Researcher: The target is a bacterial toxin: MAKFVLSPQAQKSLTQIQRYTFENYGKQQTSLYLNGLRKRMQQLAKSPLDGKPRSEIKTGYYSYYERRHTIYYRIRDTHIDIIDILHQSMEPDRHL

The starting binder is a nanobody: QVQLVESGGALVQPGGSLRLSCAASGFTFPILAWRWYRQAPGKEREWVAGIFVGNGRTSYEDSVKGRFTISRDDARNTVYLQMNSLKPEDTAVYYCAALGADPDDPNDDKDYWGQGTQVTVSS

How does it sit?

Modeller: All structures and binding outcomes here are computed, not measured. Numbering runs sequentially along each chain, without an antibody scheme.

The binder's Ala33 in CDR1 and Phe52 and Ser59 in CDR2 cover a hydrophobic patch of target Pro48, Leu49 and Ile75. Binder Leu32 rests against target Arg76 and Asp77. In CDR3, Asp108 forms a salt bridge with target Lys58, and Asp109 with target Arg74 and Arg76.

Researcher: What does G50Y in CDR2 do?

Modeller: This candidate is predicted to bind far more weakly. Gly50 only grazes target Leu49, and the tyrosine version has no reliable pose. There may be no room for a ring.

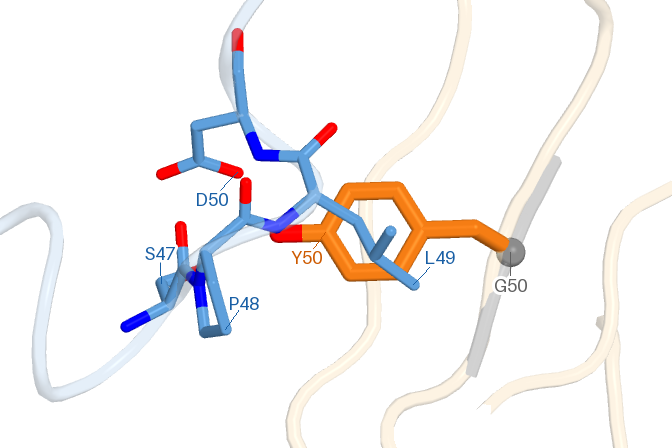
G50Y is laid onto the earlier pose near target Pro48, Leu49 and Asp50, with the old side chain gray, the new one orange and target residues blue. Each close-up shows one of several predicted models, with close polar atoms joined by dashes; the text counts only contacts that most of the models share.

Researcher: And F52V, in the same loop?

Modeller: It is predicted to bind more tightly and becomes the incumbent, the design that further changes build on and are compared with. Phe52 lies against target Pro48 and Ile75, whereas valine meets Pro48 and Leu49. The compact side chain may fit this patch better, although binder Leu32 loses target Asp77.

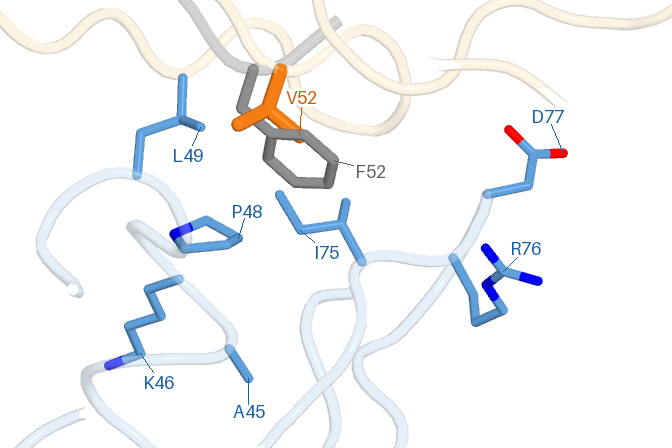
F52V is shown with target Pro48, Leu49 and Ile75.

Researcher: What about V52I/G54K, both in CDR2?

Modeller: Predicted binding is far weaker. In the incumbent, Val52 sits on the hydrophobic patch and Gly54 skims target Asp77. The candidate cannot be placed with confidence, so contacts offer no explanation.

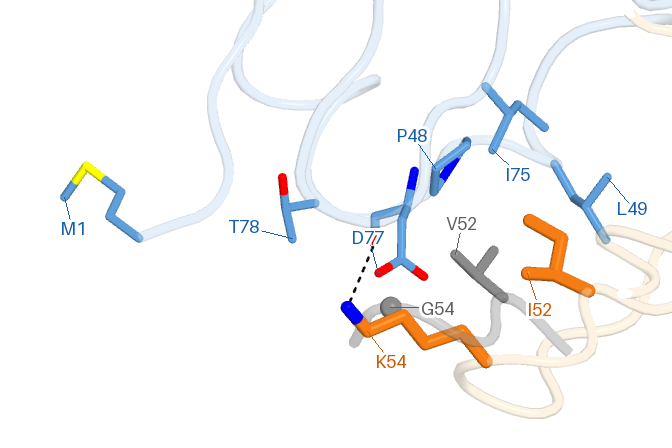
V52I/G54K appears with target Pro48, Leu49 and Asp77.

Researcher: How does N55Q/D109N fare?

Modeller: It is expected to bind far more weakly, with no dependable pose. Glutamine lengthens a CDR2 side chain that hydrogen-bonds to the target's Lys46 backbone, while asparagine removes the charge facing target Arg74 and Arg76. Either could be costly.

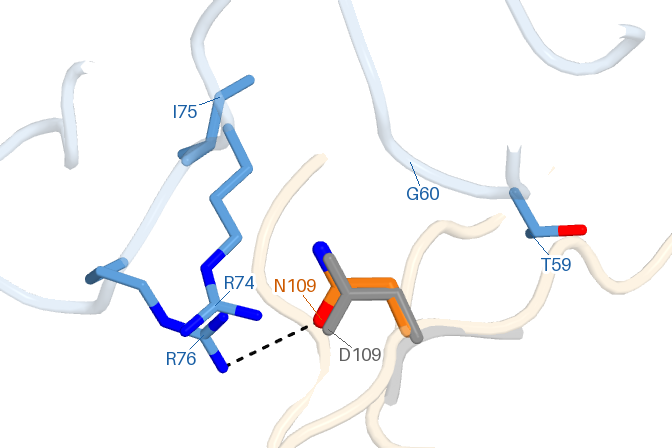
D109N is shown with target Thr59, Arg74 and Arg76.

Researcher: What happens with V52L/N55W?

Modeller: This candidate is predicted to bind far more weakly. Leucine keeps valine's contacts. Tryptophan trades the hydrogen bond to target Lys46 for bonds to the Arg76 and Asp77 backbone, and spreads over target Ala45, Pro48, His79 and their neighbours. Meanwhile binder Arg57 and Ser59 lose contacts with target Ser47, and Leu32 leaves target Ile75. The bulky ring may disturb the surrounding fit, but neither change is isolated.

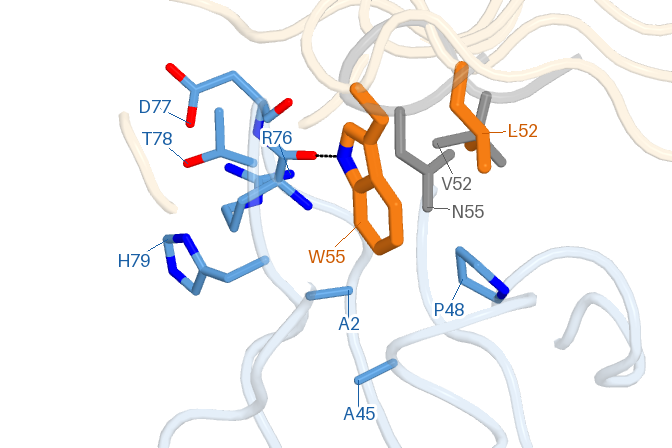
V52L/N55W appears with target Ala45, Pro48, Arg76, Asp77 and His79.

Researcher: And I51M/K110T, in CDR2 and CDR3?

Modeller: The pair is predicted to bind far more weakly. Ile51 merely brushes target Leu49, as Lys110 does target Thr59. No trustworthy pose emerges, and such faint contacts do not explain why.

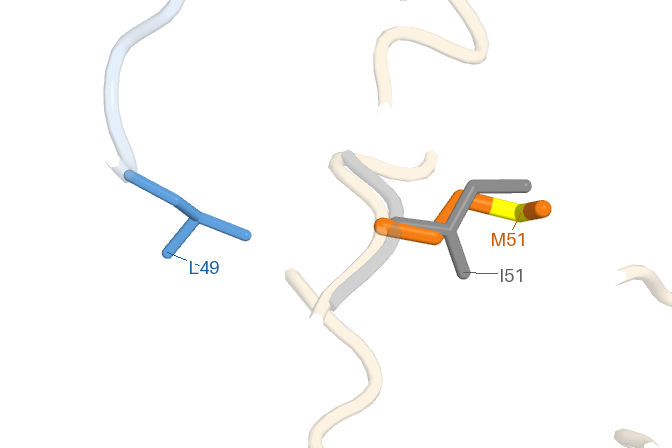
I51M is shown beside target Leu49.

Researcher: What does D111L do in CDR3?

Modeller: Binding is predicted to be far weaker. Asp111 rests against target Thr59, and the leucine version cannot be placed reliably, so the cause is unclear.

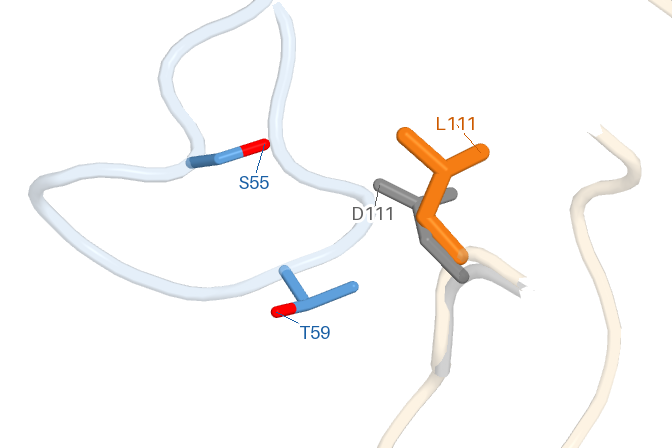
D111L appears with target Ser55 and Thr59.

Researcher: How about D109E?

Modeller: It is predicted to bind more weakly. Asp109 touches target Thr59 and pairs with both target arginines, while glutamate keeps only the Arg76 salt bridge. The charge is unchanged, so the extra length probably spoils the geometry.

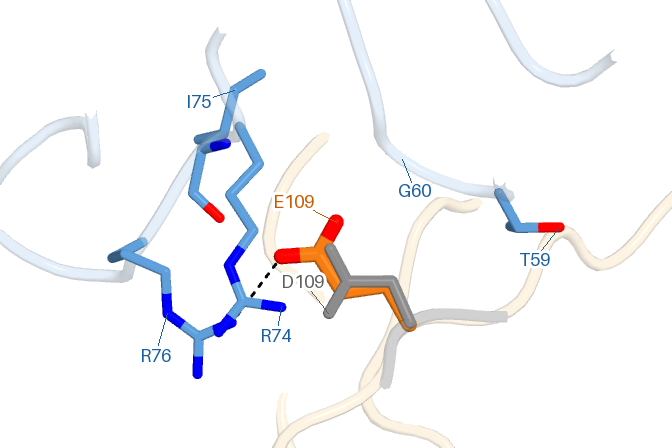
D109E is shown with target Thr59, Arg74 and Arg76.

Researcher: And D109T?

Modeller: The prediction is far weaker binding, without a credible pose. Neutral threonine cannot make the aspartate's salt bridges, which likely accounts for the loss.

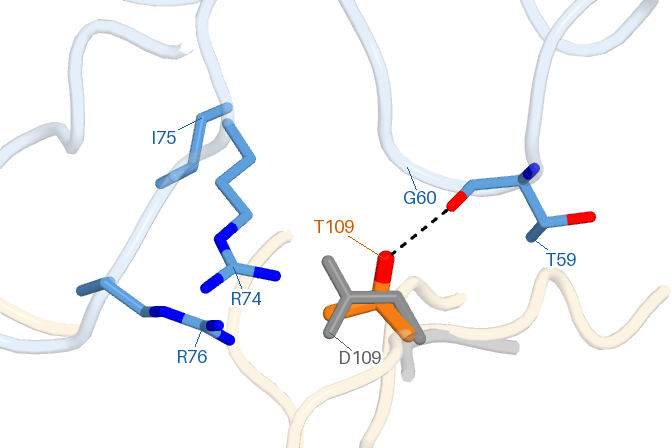
D109T appears with target Thr59, Arg74 and Arg76.

Researcher: What comes of P30K/R35F, in CDR1?

Modeller: It is predicted to bind more tightly, and both changes join F52V in the incumbent. Pro30 has no lasting contact, but lysine forms a salt bridge with target Asp77. Arg35 only skims target Leu49 and Tyr62, whereas phenylalanine settles against Leu49. The new charge pair, the hydrophobic cover or both may outweigh binder Ser59's lost hydrogen bond to target Ser47.

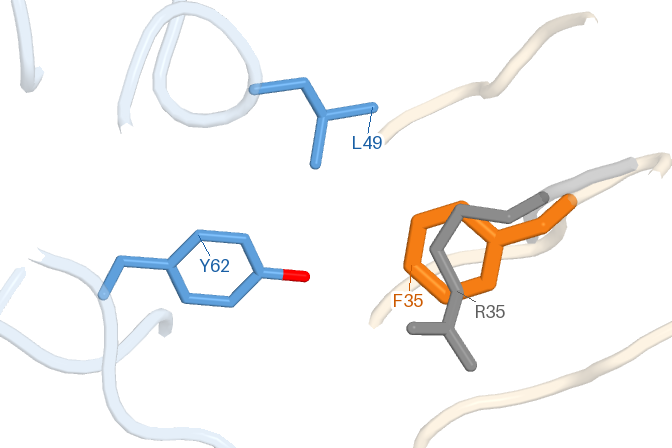
R35F is shown with target Leu49 and Tyr62.

Researcher: How does V53I/D109Y compare?

Modeller: It is expected to bind more weakly. Position 53 in CDR2 makes no stable contact either way. Tyrosine lies along target Thr59, Gly60 and Arg74 and hydrogen-bonds to Arg76 and the Ile75 backbone. Those contacts apparently fail to replace the salt bridges, and binder Asn107 also loses its backbone hydrogen bond to target Arg74.

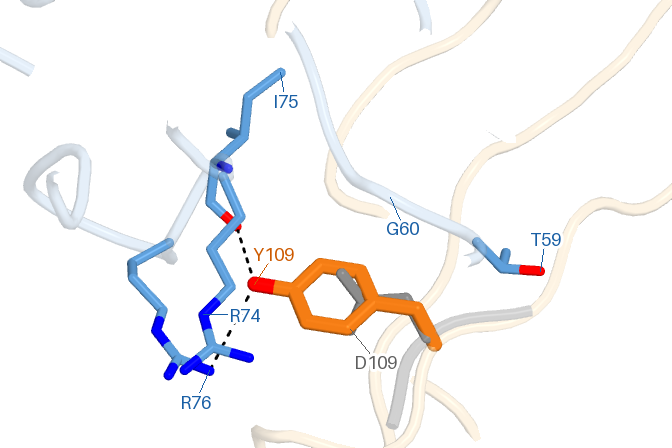
D109Y appears with target Thr59, Gly60, Arg74, Ile75 and Arg76.

Researcher: And G50I/D109Q/D111S?

Modeller: Together they give far weaker predicted binding. Glutamine exchanges the salt bridges for packing and a backbone hydrogen bond at target Ile75, while binder positions 50 and 111 lose their faint contacts. The pose shifts, and binder Lys30, Leu32 and Val52 each lose packing. No single change can be blamed.

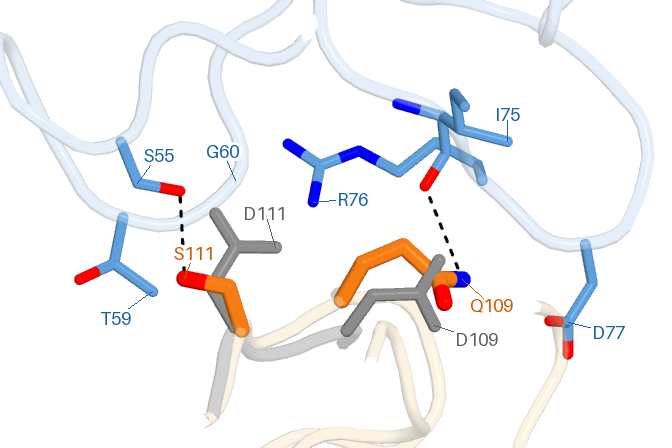
D109Q/D111S is shown near target Thr59, Ile75 and Arg76, with the old binder laid onto the new pose.

Researcher: What about F35Y/I51M/D109L?

Modeller: This candidate is predicted to bind far more weakly. Tyr35 hydrogen-bonds to target Tyr62 instead of covering Leu49, which Met51, like isoleucine, only grazes. Leu109 keeps target Thr59 but makes no salt bridges. Lost charge pairing and lost hydrophobic cover may both contribute.

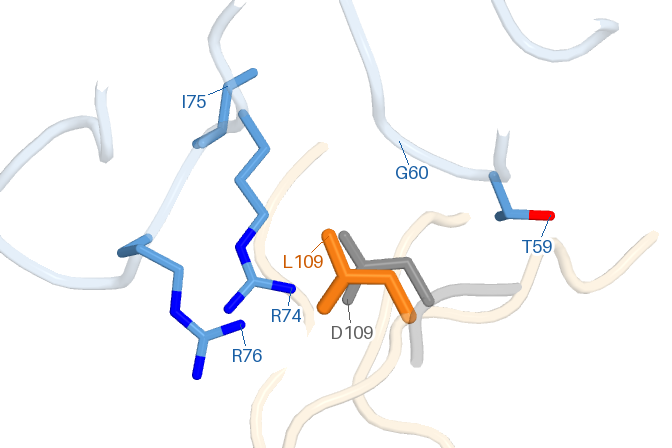
D109L appears with target Thr59, Arg74 and Arg76.

Researcher: How does R57S/G100A/D111L fare, across CDR2 and CDR3?

Modeller: It is predicted to bind more tightly, and all three changes enter the incumbent. Arg57 leans on target Ser47, which serine only brushes. Position 100 stays without a lasting contact, and Leu111 skims target Thr59 much as the aspartate now does.

The gain may be indirect: binder Leu32 picks up target Asp77, Val52 reaches target Ile75, and Asn55 bonds to the target's Ala45 backbone, though Asp109 leaves target Thr59. D111L alone fares badly in an earlier incumbent, so its effect may depend on its surroundings or be outweighed here.

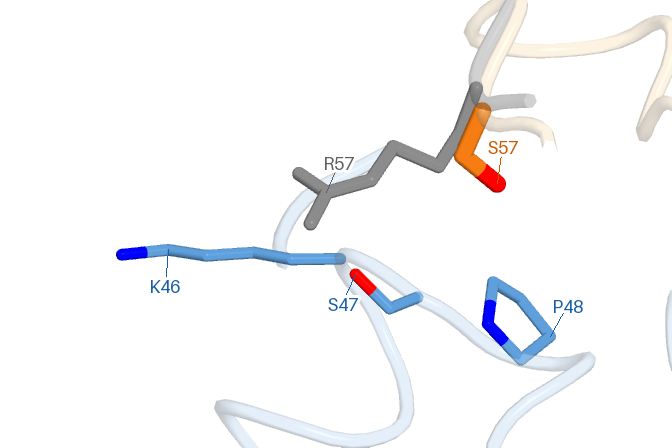
R57S is shown with target Lys46, Ser47 and Pro48.

Researcher: And D109I?

Modeller: Weaker binding is predicted. Isoleucine hardly reaches the target, and both arginine salt bridges go. Binder Asn107 also loses its bond to target Arg74, and Asp108 its salt bridge to target Lys58, suggesting that Asp109 helps position the loop.

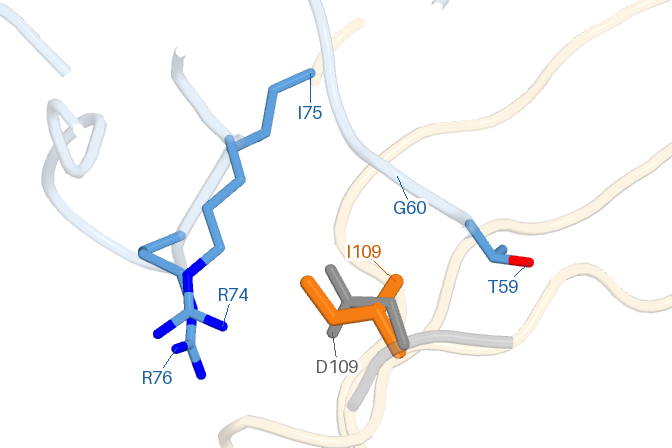
D109I appears with target Thr59, Gly60, Arg74 and Arg76.

Researcher: What does D108R do?

Modeller: It is predicted to bind about as tightly, so the incumbent stays. Asp108 pairs with target Lys58, whereas arginine only grazes target Arg74. That salt bridge seems to contribute little.

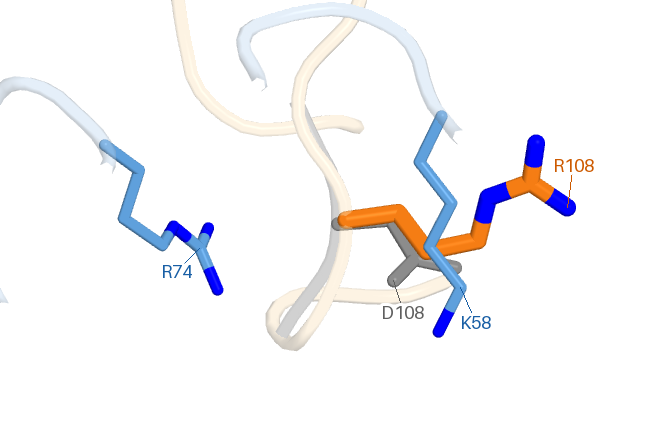
D108R is shown with target Lys58 and Arg74.

Researcher: Which design is best overall?

Modeller: The incumbent carrying P30K/R35F/F52V/R57S/G100A/D111L, which is predicted to bind far more tightly than the start, with a confidently modelled interface. Its sequence is: QVQLVESGGALVQPGGSLRLSCAASGFTFKILAWFWYRQAPGKEREWVAGIVVGNGSTSYEDSVKGRFTISRDDARNTVYLQMNSLKPEDTAVYYCAALAADPDDPNDDKLYWGQGTQVTVSS

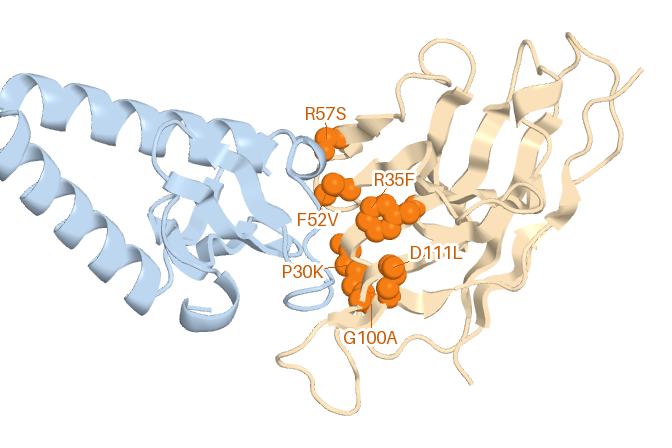
The final complex has the target pale blue, the binder pale orange and the changed side chains as orange spheres.

Researcher: What does this target want from a binder?

Modeller: Most clearly, the predictions favor aspartate at binder position 109, pairing with target Arg74 and Arg76. Every candidate replacing it does worse, even with glutamate, while the charge at 108 appears dispensable.

Over target Pro48, Leu49 and Ile75, they favor a compact valine at 52. Phe35 on target Leu49 and Lys30 opposite target Asp77 are favored as a pair, and Ser57, Ala100 and Leu111 as a group. Binder Leu32 supplies packing, while Asn55 and Asn107 supply hydrogen bonds.

The predictions argue against bulk at binder position 50 and, less certainly because the changes come in combination, against larger side chains at 51, 54 and 55. Extra contacts are no assurance of tighter predicted binding when they displace existing ones.